Nanobody variants against ALKBH7

Target, ALKBH7 from Protostomia: MKLSRLLKPFTKAIHGFRETERRSWNEENQKILNRVKDIAFPPEVPKLAYVHILDLEKKGYIKPHIDAVRFCGNTIAGLSLLSSSVMRLVHDKDQNKYADILLKRRSLYIMKDAIRYEYSHEVLPEAESKFKGQIIPKDRRISIILRNEPNEEDTK

Starting nanobody, numbered sequentially along its chain: QVQLQESGGGLVQAGGSLRLSCTTSGFTFDDYDNSWFRQAPGEEREFVGAIFISSGRTYYADSVKGRFTISRDNAKNTFYLQMNSLKTEDTAVYYCAALKSFRSYTPEPDYWGQGTQVTVSS

Co-folded model of the target and the binder:
């Protein structure tokens, strides 16, 4: 897997990162990804061919956003690797609906339906990285992100 | 060098049909999802539809659903937009596009064609 391909920041949402995408994996990693796919998506749901890999530096962060719906369906599954981080979810139209989620090393998160479409998500920067009052130290984080194909009915 | 080249545009009467082709080169055709966009004068570019390599599924904007069909011919490195029951509102420059990977923060396809004019007269 080659994580060295650098892309300029495309938006103001992600800072301090590298990213790439892959569709082909060695046998060991393919088995892990197949298990993730089986857990996160119904068997008949078509998944996007490419898996997104995001390599976030220690100083990197992700500002609040909702993934674009044109090319990504109702489910986003992510493997969180290396360091722990705090993901903050905030409802797009009601700032009082929010939650902080601790993403531990080697954890799997799945955002579906209402959470995927109606809540912004962010990865907190180092200065704000707390969970239930405790500081969560940040370091380099890799996430492996799987998505399903959009469905016309899901984008109404 | 990557190229996407549209062809098949032109003038057609309302109710008619037209088939656009997008011939691709300079990349592995089977690595990319394919899509069509259009831009009417004075408007932003809008999504028309896509076909996904993983499933072969097609996905269309509401404005064209049931009238437009996307297909691929892997042997020719080409994908198509069949447009039926054309309306004057379909008048636009049509662009083909290829997307290897979707990134949440960049909803744009990786490569774009040059565009082909479709004009639907009443």
């Amino acid at each position: 897997m080659k994580l060295s391909r650098l892309l300029k920041p495309f938006t103001k949402a992600i800072h301090g990162f590298r990213e790439t995408e892959r569709r082909s994996w060695n046998e060991e990693n393919q088995k892990i990804l197949n298990r993730v796919k089986d857990i996160a998506f119904p068997p008949e749901v078509p998944k996007l061919a490419y898996v997104h890999i995001l390599d976030l530096e220690k100083k990197g962060y992700i500002k609040p956003h909702i993934d674009a719906v044109r090319f990504c369906g109702n489910t986003i599954a992510g493997l969180s690797l290396l360091s722990s981080s705090v993901m903050r979810l905030v409802h797009d139209k009601d700032q009082n609906k929010y939650a902080d989620i601790l993403l531990k090393r080697r954890s799997l998160y799945i955002m579906k339906d209402a959470i995927r479409y109606e809540y912004s998500h962010e990865v907190l920067p180092e200065a704000e990285s707390k969970f239930k009052g405790q500081i969560i130290p940040k370091d380099r984080r890799i996430s492996i992100i799987l998505r399903n194909e959009p469905n016309e009915e899901d984008t109404k | 060098q990557v190229q996407l080249q549209e062809s098949g545009g032109g003038l057609v009467q309302a109710g008619g049909s037209l088939r656009l082709s997008c011939t691709t080169s300079g990349f592995t055709f089977d690595d990319y999802d394919n899509s069509w966009f259009r831009q009417a004068p004075g408007e932003e570019r809008e999504f028309v539809g896509a076909i996904f390599i993983s499933s072969g599924r097609t996905y269309y904007a509401d404005s064209v659903k049931g009238r437009f069909t996307i297909s691929r011919d892997n042997a020719k490195n080409t994908f198509y937009l069949q447009m039926n029951s054309l309306k004057t509102e379909d008048t636009a420059v049509y662009y083909c596009a290829a997307l290897k990977s979707f990134r949440s923060y960049t909803p744009e396809p990786d490569y774009w064609g040059q565009g082909t004019q479709v004009t639907v007269s009443s």

Every structure and binding outcome here comes from computation rather than experiment.

1. Q: Does S55→T/R57→L/L99→V make the starting nanobody a better or a worse binder? A: A far worse one, by prediction. Binder S55 and R57 originally hold target E149 through a hydrogen bond and a salt bridge, while binder L99 rests against target F71. Leucine cannot form that bridge, but the candidate has no reliable modelled placement and no single mutation can be blamed. The start remains the running best.

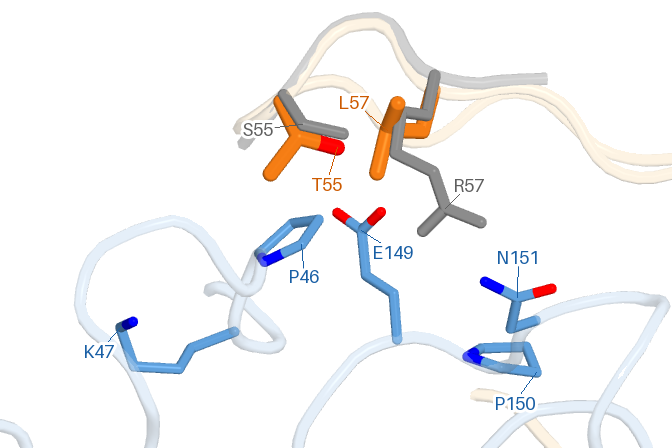
R57→L and S55→T overlaid on the earlier pose near target P46, E149 and P150, with old side chains gray, new ones orange and target residues blue. Throughout, dashed lines are the polar contacts of just the one model drawn; the discussion ignores those that don't recur across predictions.

2. Q: Does binding get worse or better with S54→M? A: Much worse, the model predicts. Binder S54, in CDR2, hydrogen-bonds to target E149 and the K47 backbone and touches A49. The candidate cannot be placed with confidence, plausibly because methionine is too long for this site and lacks the hydroxyl.

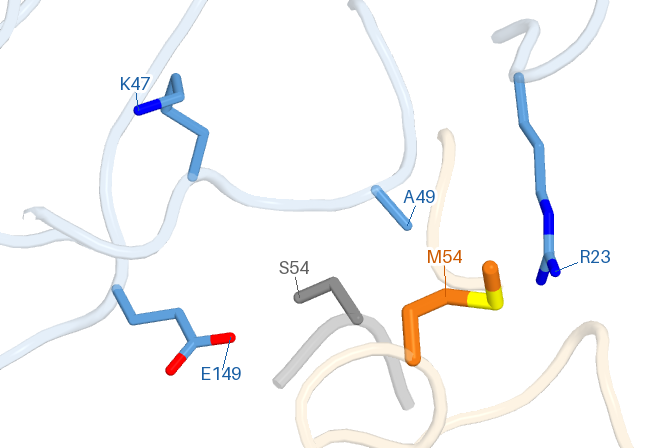
S54→M overlaid on the earlier pose, near target R23, K47, A49 and E149.

3. Q: Would D30→E compromise the binder's hold? A: Unlikely; the hold is predicted to tighten, and this candidate becomes the running best. Binder D30, in CDR1, makes a backbone hydrogen bond to target R23, whereas E30 has no lasting contact. In CDR3, P107 gains a backbone hydrogen bond to target R70 and T106 leaves target F10. The local contacts do not explain the gain, which may come from CDR3 settling differently.

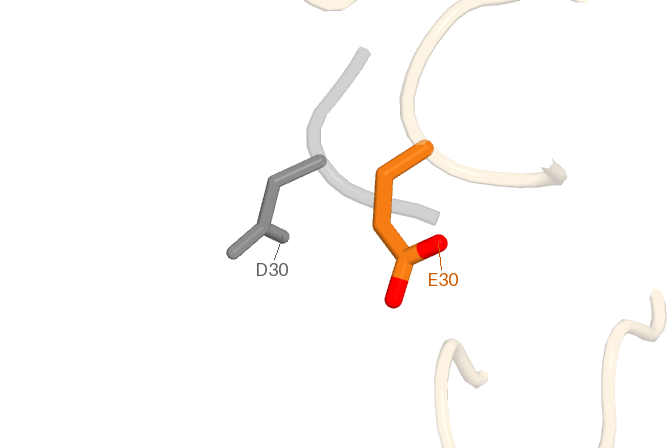
D30→E, with no target residue near enough to draw.

4. Q: Does F102→G make this a weaker binder? A: Not weaker, just about equivalent in the prediction, so it is not kept. Binder F102, in CDR3, lies against target E19, T20, E21 and H52, with a backbone hydrogen bond to R147. Glycine only grazes the surface. New contacts may compensate, as binder S101 engages target A49 and Y50, and binder F52 reaches target F71.

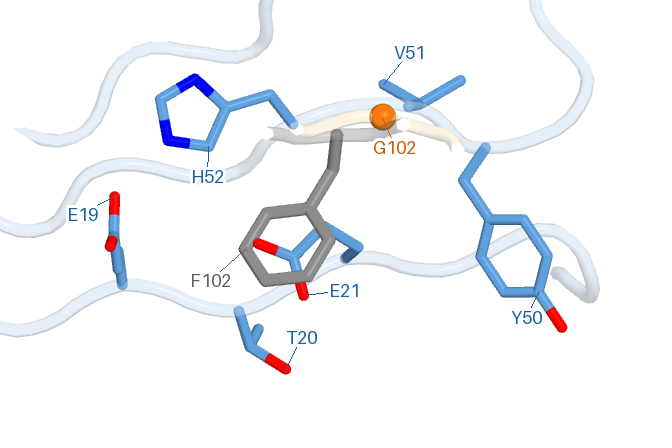
F102→G beside target E19, T20, E21 and H52.

5. Q: Is S104→A likely to strengthen binding? A: No, it is predicted to be neutral, and the running best stands. Both side chains touch target F71 from CDR3, and the alanine adds a main-chain hydrogen bond with target A68. The serine hydroxyl therefore seems dispensable.

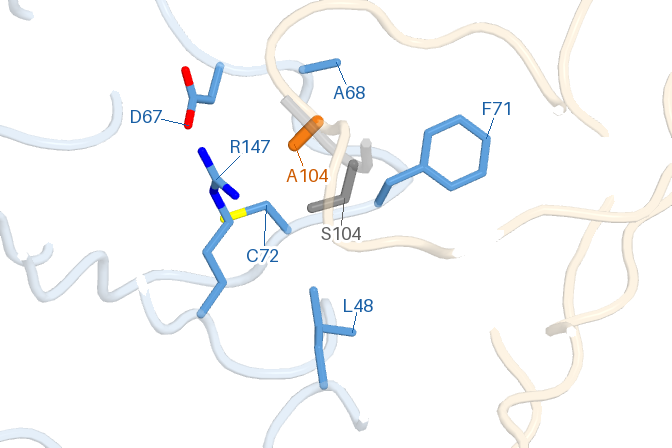
S104→A among target D67, A68, F71 and R147.

6. Q: Is F52→M likely to hurt the interaction? A: No, the computed interaction stays about the same, and F52 is retained. Its CDR2 ring covers target L48, E149 and P150, while methionine reaches only E149. Binder R57 loses its hydrogen bond to the target P150 backbone, but binder Y59 gains bonds to that backbone and to target E149, perhaps balancing the loss.

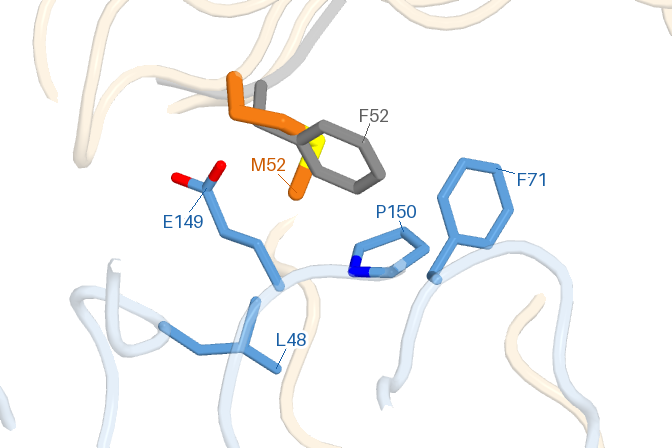
F52→M near target L48, F71, E149 and P150.

7. Q: Does E30→D/F102→G/P107→G make a better or a worse binder? A: A far better one in the model, and all three mutations enter the running best. Binder D30 recovers its backbone hydrogen bond to target R23, G102 gives up the ring's packing, and G107 keeps proline's backbone bond to target R70. Binder R103 gains a salt bridge with target E21, and T106 returns to target F10, though Y105 leaves target I14. Two glycines may let CDR3 fit more comfortably, but F102→G alone is neutral and P107→G is not isolated, so the credit belongs to the combination.

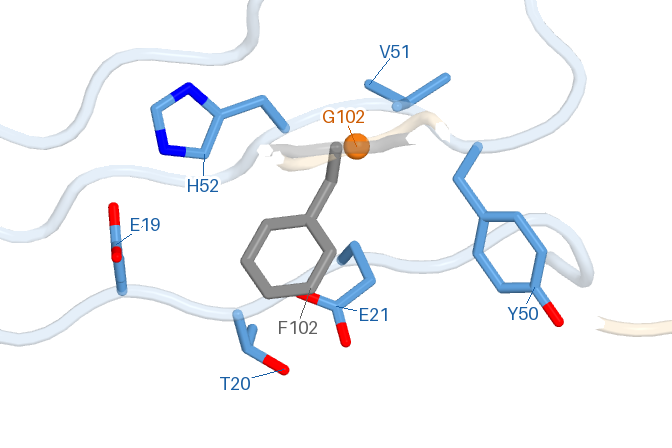
F102→G with target E19, E21, Y50 and H52.

8. Q: Does binding get worse or better with K100→N? A: Better, the model suggests, and the running best takes up N100. Both residues sit against target E21 and Y50, but neutral asparagine gives up lysine's salt bridge with E21. Meanwhile, binder F37, S54 and Y105 gain contacts with target F71, L48 and I14, respectively. A shorter side chain at this CDR3 position may let the wider interface close up.

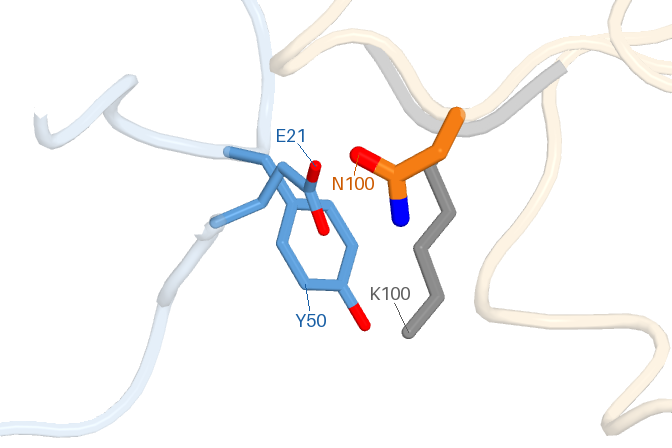
K100→N beside target E21 and Y50.

9. Q: Would S104→T compromise the hold on the target? A: Yes, severely, according to the prediction. Threonine keeps the contact with target F71 and adds L48, and binder R103 gains a salt bridge with target E19. However, binder F37, N100 and S101 lose their packing against target F71, Y50 and L48, respectively. Since alanine is tolerated in an earlier design, the branched side chain may be pushing its neighbours aside.

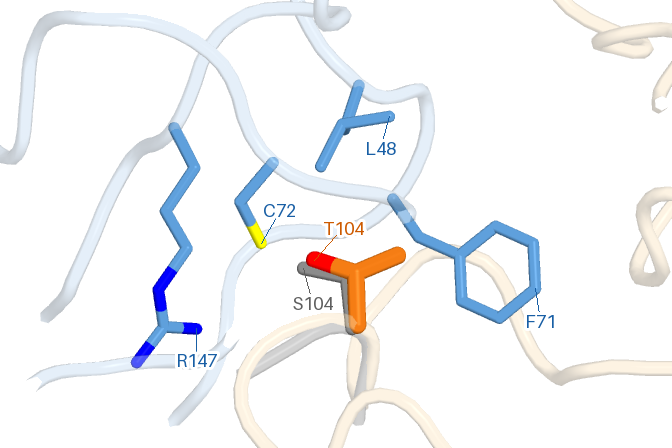
S104→T among target L48, F71, C72 and R147.

10. Q: Does D30→E/Y59→W/G102→K make this a weaker binder? A: Yes, it is computed to be far weaker. Binder W59 reaches target R70 but leaves E152, and binder K102 settles against target Y50. In CDR1, E30 loses the backbone bond to target R23, and D31 loses its grip on target R23 and Y50. Lysine may displace D31, but the mutations are not separated, and D30→E alone helps in an earlier setting.

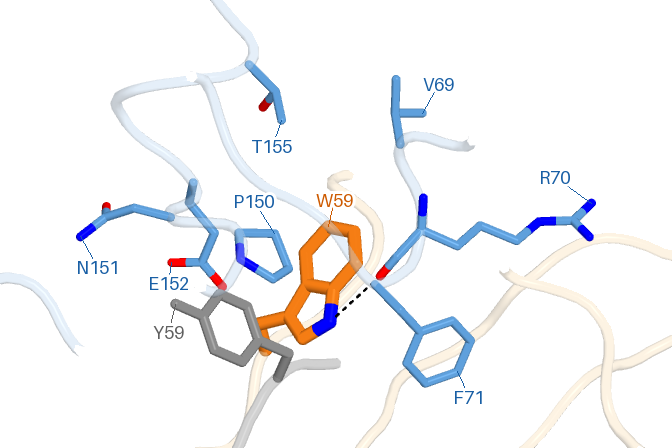
Y59→W near target R70, P150 and E152.

11. Q: Is S54→D likely to strengthen binding? A: No, it is expected to weaken it greatly. Binder S54 fits against target L48 and A49 while bonding to E149 and the K47 backbone. No dependable pose emerges for aspartate, whose charge would probably repel target E149. Together with the methionine result, this suggests a need for a small, neutral hydrogen-bond donor.

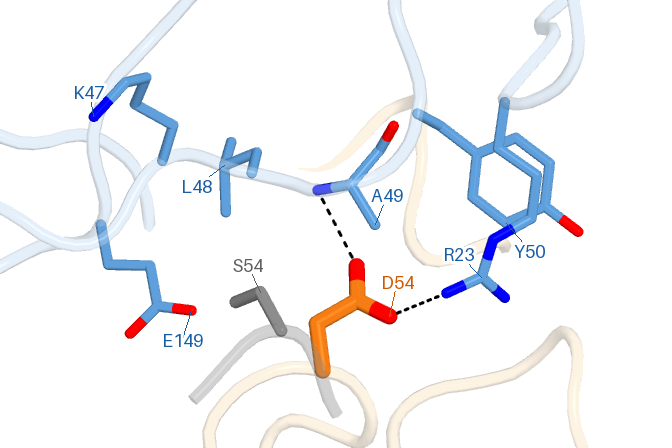
S54→D near target K47, L48, A49 and E149.

12. Q: Is S101→V likely to hurt the interaction? A: Yes, and the predicted damage is large. Binder S101, in CDR3, touches target L48 and hydrogen-bonds to the backbone of A49 and Y50. Valine has no hydroxyl and merely leans on target Y50, while binder F37, I53 and S54 each lose a packing contact. The serine's bonds seem to anchor the loop.

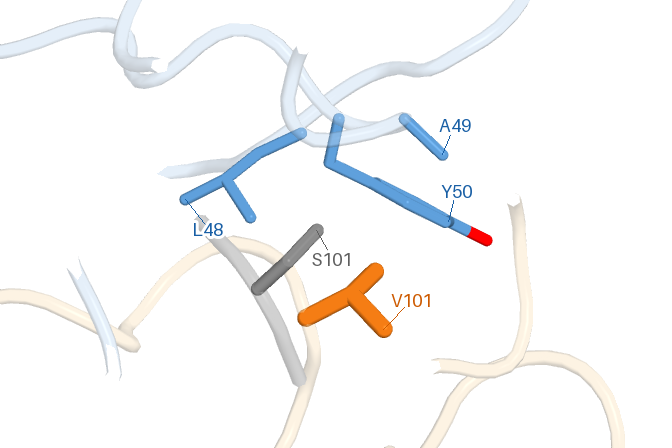
S101→V beside target L48, A49 and Y50.

13. Q: Does R57→Y/G102→A/R103→Q give a better or a worse binder? A: A much worse one, as modelled. The two binder arginines form salt bridges, R57 with target E149 and R103 with target E21, while G102 only skims the surface. Removing both charges is a plausible cause, but the candidate's placement is uncertain and the alanine could also contribute.

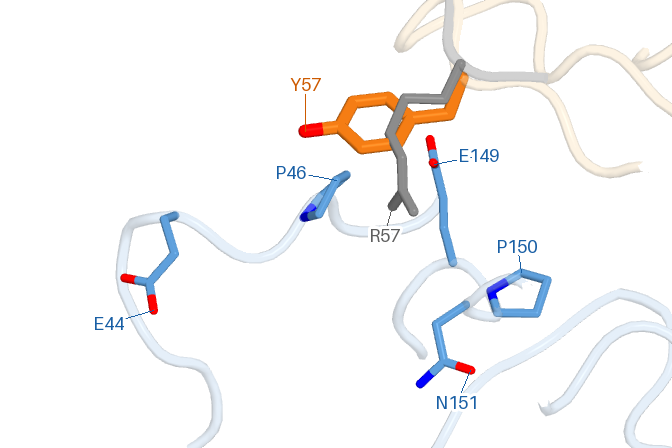
R57→Y overlaid on the earlier pose, near target E44, P46, E149 and P150.

14. Q: Does binding get worse or better with D31→E? A: Most likely neither, by prediction, so D31 stays. This CDR1 aspartate forms a salt bridge with target R23 and both touches and hydrogen-bonds to Y50. The longer glutamate keeps only the packing against target Y50. The contacts do not explain why these losses cost so little.

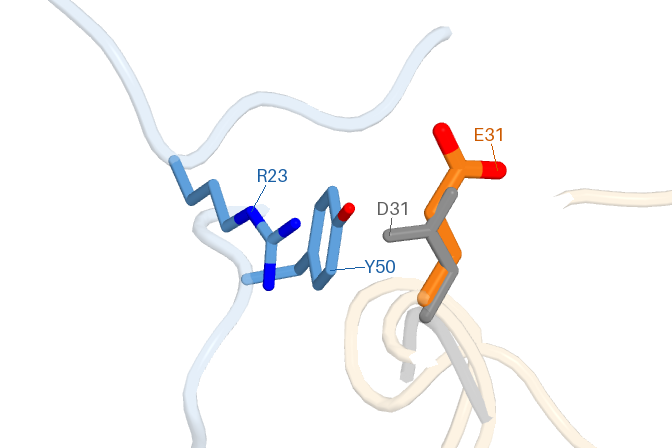
D31→E with target R23 and Y50.

15. Q: Would S35→I/A50→R/Y59→F compromise the binder's hold? A: Yes, the modelled hold loosens. Binder I35 touches target F71 as serine does, and binder R50 bonds to the F71 backbone where alanine hardly makes contact. Binder F59 adds target N151 and T155 to tyrosine's P150 and E152. Yet the binder's framework loses packing, F37 with target R70 and F71, and F47 with R70. Added bulk may crowd this patch, though no one mutation can be singled out.

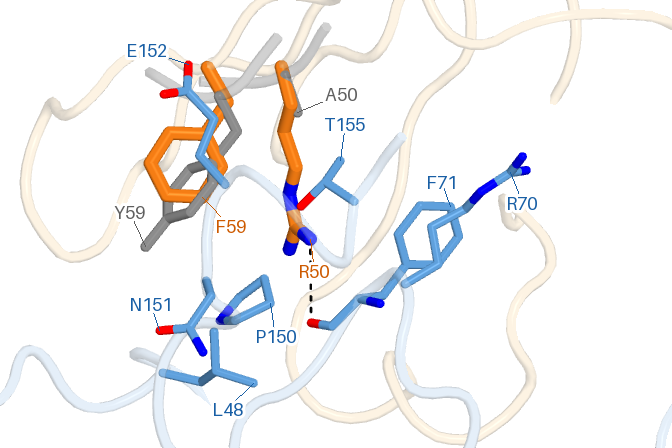
Y59→F and A50→R near target R70, F71, P150 and E152.

16. Q: Does S101→L make this a weaker binder? A: Yes, it is predicted to be weaker. Leucine touches target L48 and F71 but forfeits serine's hydrogen bonds to the A49 and Y50 backbone. Binder S54 and S55 also slip from target L48 and P46, respectively. As with valine, nonpolar packing appears not to replace those bonds.

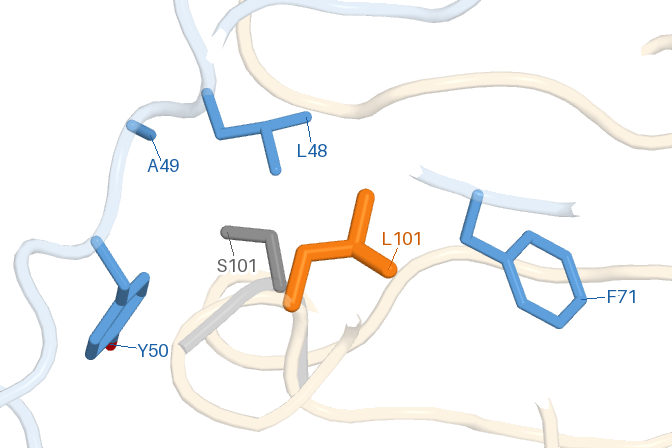
S101→L among target L48, A49, Y50 and F71.

The best design overall is candidate 8, which carries K100→N/F102→G/P107→G and is predicted to bind far better than the start: QVQLQESGGGLVQAGGSLRLSCTTSGFTFDDYDNSWFRQAPGEEREFVGAIFISSGRTYYADSVKGRFTISRDNAKNTFYLQMNSLKTEDTAVYYCAALNSGRSYTGEPDYWGQGTQVTVSS

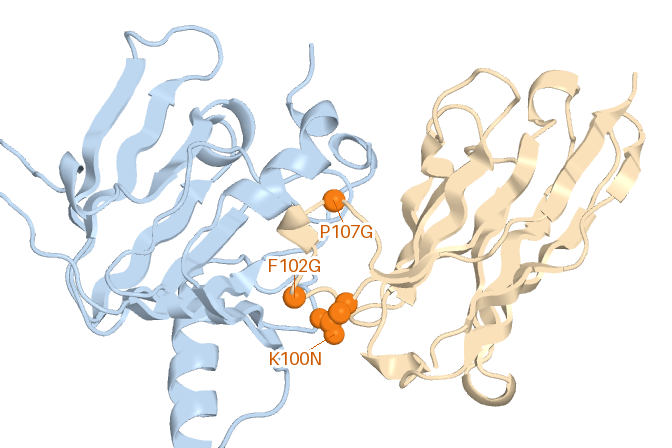
The final complex, with the target pale blue, the binder pale orange and side chains that differ from the start as orange spheres.

The predictions favor small hydrogen-bonding side chains along target K47 to Y50, supplied by binder S54 and S101. They also favor keeping binder R57 and R103 opposite target E149 and E21, and the aromatic F37 and F47 against target R70 and F71, although that evidence is less direct. Binder D30 and D31 meet target R23 and Y105 spreads over target I14, H52, D67 and R147. Binder positions 31 and 52 each tolerate a chemically similar replacement.

In CDR3, the models prefer asparagine at 100, glycines at 102 and 107 together, and serine or alanine at 104. They argue against bulk or negative charge at binder position 54, nonpolar side chains at 101, branching at 104, and combinations that remove both arginines or crowd target F71.